Designing an antibody Fv against integrin beta-4

Target, integrin beta-4: GSSGSSGSHDSRLTAGVPDTPTRLVFSALGPTSLRVSWQEPRCERPLQGYSVEYQLLNGGELHRLNIPNPAQTSVVVEDLLPNHSYVFRVRAQSQEGWGREREGVITIESQVSGPSSG

Starting Fv, with each chain numbered sequentially: VH: EVQLVESGGGLVQPGGSLRLSCAASGFTFSYFPIHWVRQAPGKGLEWVAEFGPLSGKAYYADSVKGRFTISADTSKNTAYLQMNSLRAEDTAVYYCARTLVAGPDGVIADVFLYWGQGTLVTVSS VL: DIQMTQSPSSLSASVGDRVTITCRASQSIRNNLAWYQQKPGKAPKLLIYSASSLQSGVPSRFSGSRSGTDFTLTISSLQPEDFATYYCQQDYSSKLTFGQGTKVEIK

Backbone model:
């Protein structure tokens, strides 16, 4: 928080907010379950946590997971529909606010694919 | 197969405008951000802009902010780069590029696996 | 912004030589570094991502490594088709930046 109430403030609007999380990774744990992982983003201020939002790509209920532990860079998401595409959005928070989100689209196929399957 | 094809380059006077197109095929256009990267003759690569078709949000390098606008028409699988107030230093080959999805479950990063052939923009009087 | 400085700016080598190209970041970028090859008149081709991960279809003579903010691309035995300009690129910051390039010429 600000230490001064003397009325002089730096007007930079994005100073201290986190950069976009990098290396967004989706790891299928089963036909309805997914681990979503990311890399801690660059930030001048200490991070306070993350938000993970997701919904069906064609619309539907928006789900939000709040991650108040800034050391946590993954989350398991369950109860997904197999063979349906979801959009995921991850962003980080500092005391200065929320940063730019990282967005990705994933479809969990009901048949497990190996690393070399085409 | 994934393909990106740029068009719309040409010769333009300083202060002029030009619109580039990036026609995409072989992948679901709305799932991936599209980037523009340019290369001045005999020089290195410079990132210019990014557009996310799902979010509709665009981001720009400081060198072009306020002068360039990126957009897309998802019904045509095409991204656009509107370039206004062109300067001699904007002379470059402009590439559109799509990011990497790698590994068994997909790693999303701002690293470019697919590139178009490029379109030349020359800003000269 | 994160500056990426490549060295050397150019080099000449013979077929079969081991070639090393260095890229230094102005600050820590973790392993968020890619290497590209570009031949005249062509678009860049991705070789390595995440500092050391070899992209599918890229010959195993190419490798990448990191020591702190110094990154190295190595070609273990230079081939005639490796004549090109090589670029590094960081994606730790959303403001993406490239090194200025290293031109490799075959004697």

All structures and binding effects described here are computed predictions, not measurements.

1. Would heavy-chain G106Y make the binder better? Result: Probably, yes. The glycine, in CDR-H3, only grazes the target strand at L24, V25 and F26. Tyrosine rests against target F26 and I106 and forms a hydrogen bond to the backbone of target V105. The gain plausibly comes from a ring that covers hydrophobic surface glycine cannot reach while also offering a polar group. This mutant becomes the current lead.

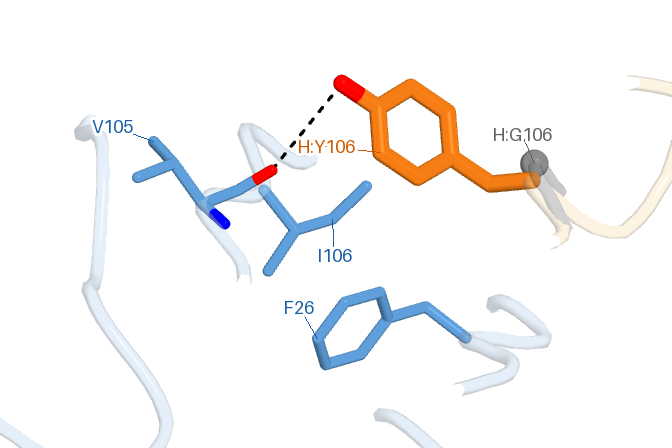
Heavy-chain G106Y, with the old residue in gray, the new one in orange and target F26, V105 and I106 in blue. Dashes in these pictures mark polar contacts in a single prediction; the discussion ignores those that don't recur across predictions.

2. True or false: heavy-chain D105I with I108V would cost the binder some of its binding. Result: True, binding is predicted to drop. In CDR-H3, D105 lies against target S27, whereas isoleucine only skims that strand. Heavy-chain I108 makes a backbone-to-backbone hydrogen bond with target L24 and leans on F26; valine loses both and merely brushes target R23. The loop seems to loosen from the strand, though neither change can be blamed alone. Both are dropped.

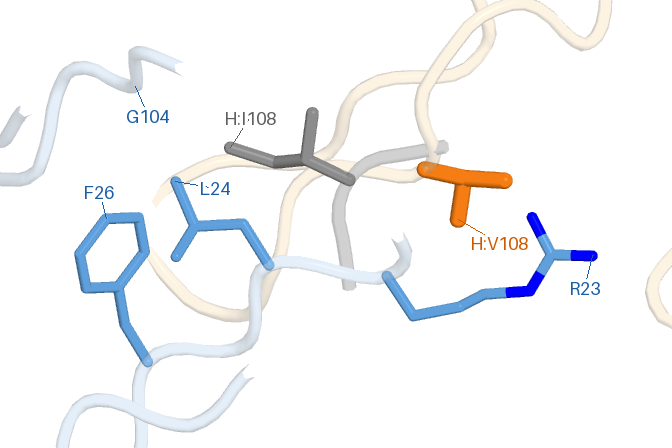
Heavy-chain I108V beside target R23, L24, F26 and G104.

3. Will the target be bound less tightly after heavy-chain I108P? Result: Yes, far less tightly, by prediction. Isoleucine pairs its backbone with target L24 and touches F26, but the proline mutant cannot be placed reliably on the target, so its contacts are unknown. Proline lacks a backbone NH and restricts the chain's shape, either of which could disrupt pairing with a strand. The current lead keeps I108.

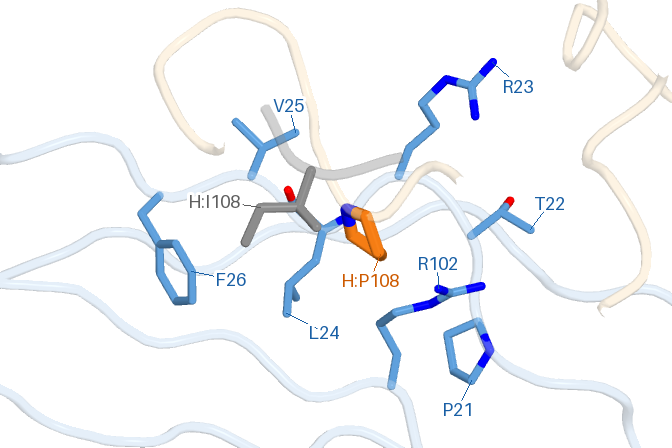
Heavy-chain I108P laid onto the current lead's pose, with target P21 through F26 and R102.

4. Would heavy-chain Y106N with light-chain N31G make the binder better? Result: Probably not; it looks worse. Asparagine at 106 hydrogen-bonds to the backbone of target F26, but gives up tyrosine's packing against target F26 and I106 and its bond to V105. Light-chain position 31, in CDR-L1, hardly touches target R23 before or after, while neighboring light-chain R30 loses a salt bridge to target E40. Given mutant 1, the missing ring is the likelier cause, although it is not isolated here. Neither change is kept.

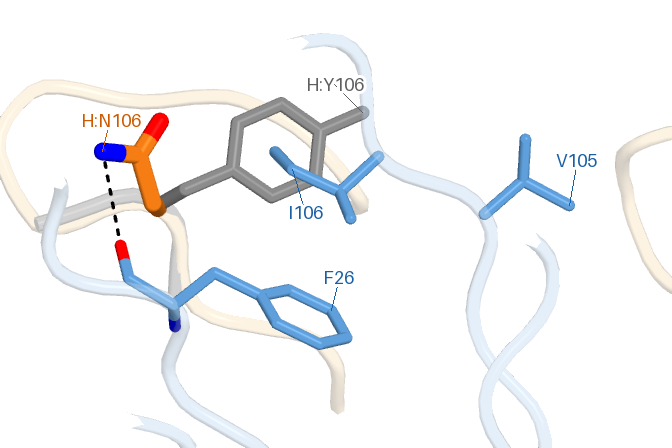
Heavy-chain Y106N beside target F26, V105 and I106.

5. True or false: heavy-chain V107T would cost the binder some of its binding. Result: False; predicted binding is retained. Both side chains sit against target V25, and threonine's similar branched shape probably lets it stand in for valine at this CDR-H3 position. Heavy-chain D105 and I108 gain contacts with target V25 and G104 respectively, while light-chain R30 loses its bridge to target E40. With no net benefit, the current lead stands.

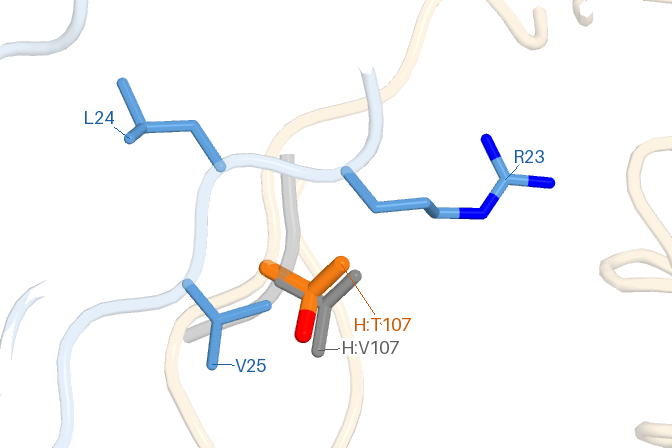
Heavy-chain V107T beside target R23, L24 and V25.

6. Will the target be bound less tightly after heavy-chain Y31I with I108L? Result: No, it is predicted to be bound about as tightly. In CDR-H1, isoleucine keeps tyrosine's contacts with target L57 and V105 but not its hydrogen bond to S85. Leucine at 108 preserves the backbone pairing with target L24 and packs against that residue instead of F26. Heavy-chain L54 loses touch with target L57, and light-chain R30 loses its salt bridge. The surviving backbone bond may explain why leucine is tolerated when the valine and proline mutants suffer. Neither change carries forward.

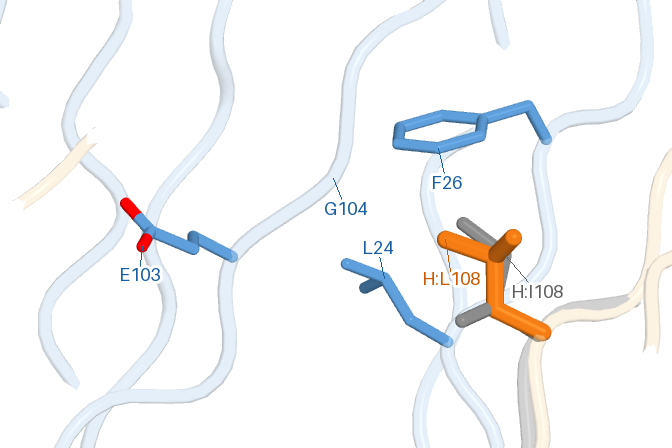
Heavy-chain I108L beside target L24, F26, E103 and G104.

7. Would heavy-chain Y59F with light-chain S94L make the binder better? Result: Probably not; it looks far worse. In CDR-H2, Y59 lies against target R100, which phenylalanine scarcely reaches. In CDR-L3, S94 holds target D19 through backbone and side-chain hydrogen bonds; leucine trades these for contact with target T20. The pose shifts, breaking the salt bridge from heavy-chain E50 to target R100 and the bond from light-chain N32 to target T22, although heavy-chain S55 gains a backbone bond to target E103. Removing both hydroxyls appears to unsettle the polar contacts with the target's loops. Both changes are discarded.

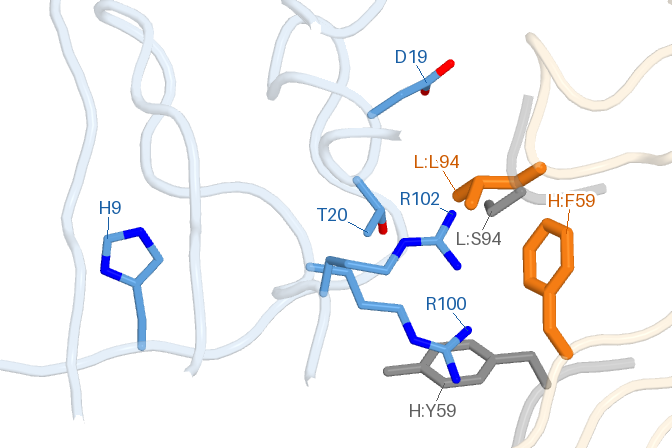
Light-chain S94L and heavy-chain Y59F, with target D19, T20, R100 and R102.

8. True or false: heavy-chain Y31F with light-chain S94A would cost the binder some of its binding. Result: True, a loss is predicted. Phenylalanine still meets target L57 and V105 but cannot bond to S85. Alanine loses the bonds to target D19 and only brushes T20 and R100. Elsewhere, heavy-chain I108 gains contact with target G104, and light-chain R30 loses its bridge. Mutant 6 tolerates losing both that bridge and the S85 bond, so suspicion falls on light-chain S94A, without proof. The current lead is unchanged.

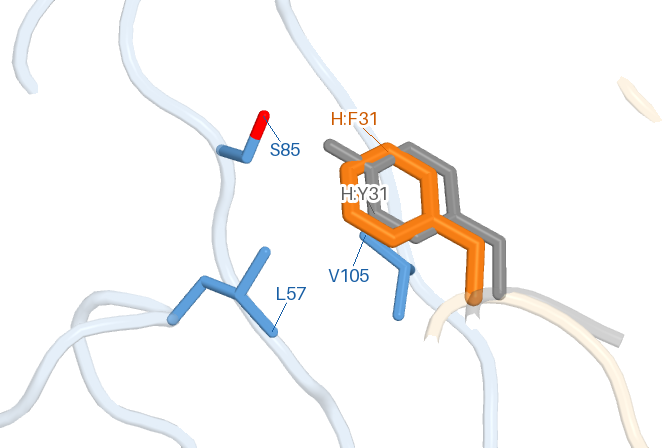
Heavy-chain Y31F beside target L57, S85 and V105.

9. Will the target be bound less tightly after heavy-chain F51Y? Result: No, about equally tightly in the model. Neither ring at this CDR-H2 position makes lasting contact with the target, so the added hydroxyl presumably finds no partner there. The current lead keeps F51.

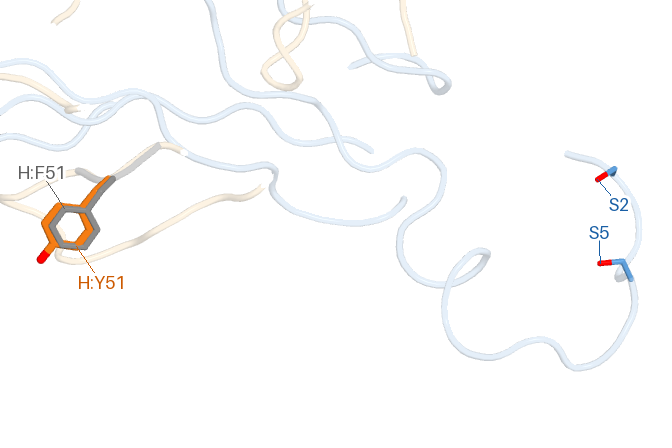
Heavy-chain F51Y, shown with target S2 and S5.

10. Would heavy-chain G103P with A109L make the binder better? Result: Probably, yes. Both lie in CDR-H3. Position 103 has no stable target contact before or after, and leucine at 109 rests on target R23, as alanine does. The pose shifts: heavy-chain K57 gains a salt bridge to target E101, while light-chain R30 and D91 lose theirs to target E40 and R23. Proline may stiffen the loop, and leucine may cover more of the arginine's hydrocarbon stem, but their contributions cannot be separated. This mutant becomes the current lead.

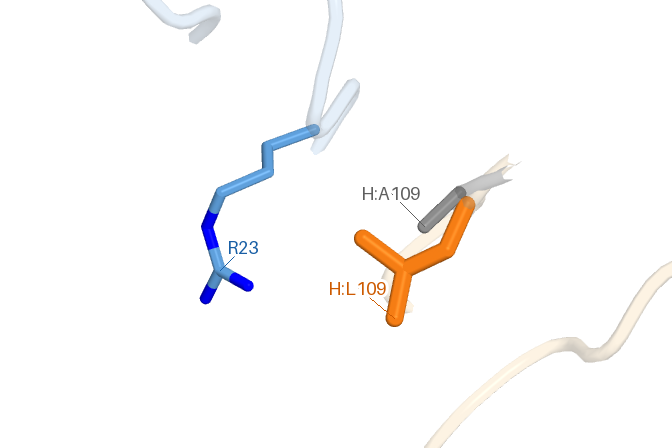
Heavy-chain A109L beside target R23.

11. True or false: heavy-chain L54I would cost the binder some of its binding. Result: False; binding is expected to hold. This CDR-H2 leucine nestles against target L57, V87 and E103. Isoleucine loses V87 but keeps the others, which suggests that the patch accepts a differently branched hydrophobic side chain. The current lead keeps L54.

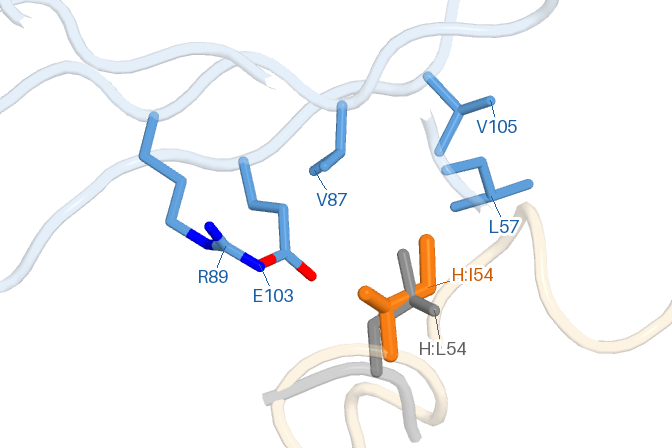
Heavy-chain L54I beside target L57, V87, R89, E103 and V105.

12. Will the target be bound less tightly after light-chain K95D? Result: No, computed binding is about the same. The CDR-L3 lysine touches target R12, whereas aspartate has no persistent target contact. Reversing the charge near an arginine might seem attractive, but no salt bridge forms, and the lost contact apparently matters little. The change is not adopted.

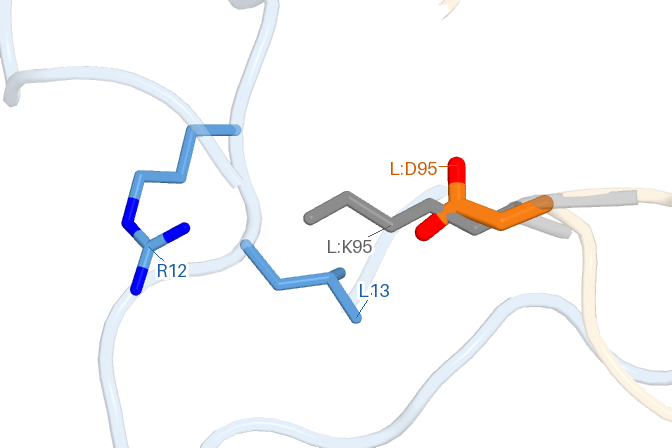
Light-chain K95D, shown with target R12 and L13.

13. Would heavy-chain G56H make the binder better? Result: Probably not; it looks unchanged. Neither glycine nor histidine at this CDR-H2 position engages the target steadily, so the extra bulk seems to be accommodated without being useful. The current lead keeps G56.

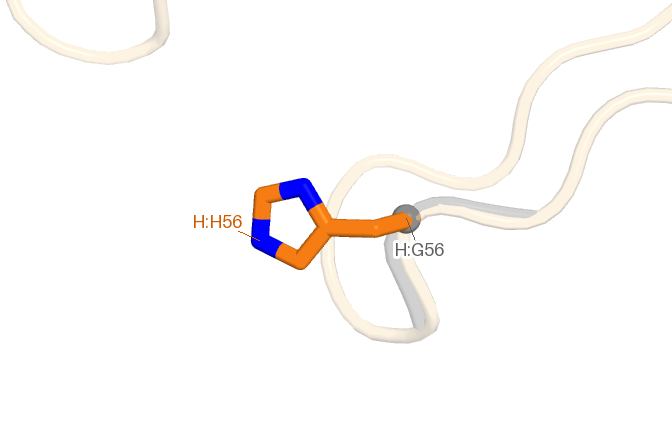
Heavy-chain G56H, with no target residue near enough to draw.

14. True or false: heavy-chain T99I with V107T would cost the binder some of its binding. Result: False; it is predicted to gain binding. Position 99 in CDR-H3 has no steady target contact either way. Threonine at 107 stays against target V25 but loses valine's contact with R23. Heavy-chain Y106 also loses its bond to target V105, and heavy-chain I108 its contact with target F26. These contacts do not explain the gain. V107T alone is neutral in mutant 5, so the benefit may come from T99I, the combination or the since-altered loop. Both changes are kept.

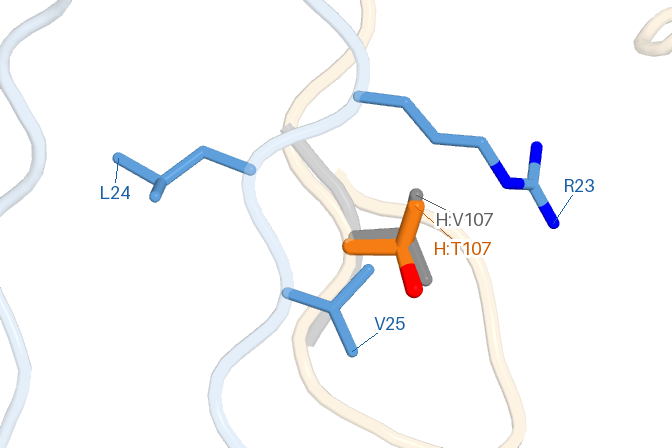
Heavy-chain V107T beside target R23, L24 and V25.

Mutant 14 is the best design overall, carrying heavy-chain T99I, G103P, G106Y, V107T and A109L with an unchanged light chain. Its interface is confidently modelled, and it is predicted to bind far better than the starting Fv.

Final Fv: VH: EVQLVESGGGLVQPGGSLRLSCAASGFTFSYFPIHWVRQAPGKGLEWVAEFGPLSGKAYYADSVKGRFTISADTSKNTAYLQMNSLRAEDTAVYYCARILVAPPDYTILDVFLYWGQGTLVTVSS VL: DIQMTQSPSSLSASVGDRVTITCRASQSIRNNLAWYQQKPGKAPKLLIYSASSLQSGVPSRFSGSRSGTDFTLTISSLQPEDFATYYCQQDYSSKLTFGQGTKVEIK

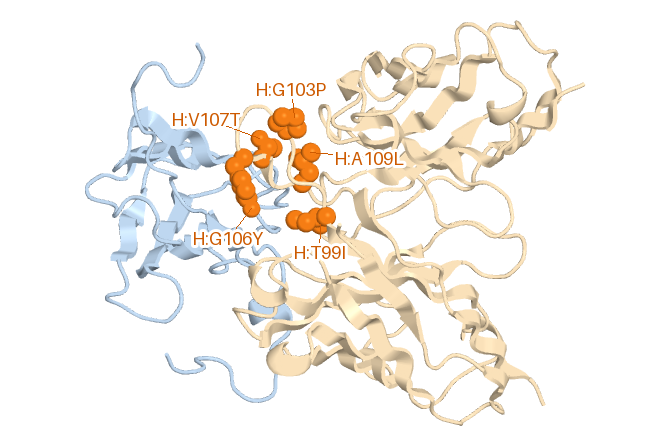
The final complex, with the target in pale blue, the binder in pale orange and side chains that differ from the start as orange spheres.

The predictions favor a CDR-H3 that runs along the target strand from L24 to S27, with heavy-chain Y106 and I108 pairing their backbones with target F26 and L24. In the heavy chain, they favor an aromatic ring at 106 to cover target F26 and I106, isoleucine or leucine at 108, and valine or threonine at 107 against target V25. Heavy-chain D105, which bonds to target S27, seems worth keeping. Heavy-chain P103 with L109, and I99 with T107, are supported as pairs.

Around that loop, the models favor hydrophobic side chains at heavy-chain 31 and 54, near target L57, with some freedom of shape. The target's charged residues mostly take polar partners: light-chain S94 for D19, heavy-chain E50 and Y59 for R100, heavy-chain K57 for E101 and heavy-chain D110 for R102, although these charged binder residues are never varied. The predictions argue against proline at heavy-chain 108, and against combinations that loosen the strand pairing, remove the ring at heavy-chain 106 or replace light-chain S94, especially alongside heavy-chain Y59F.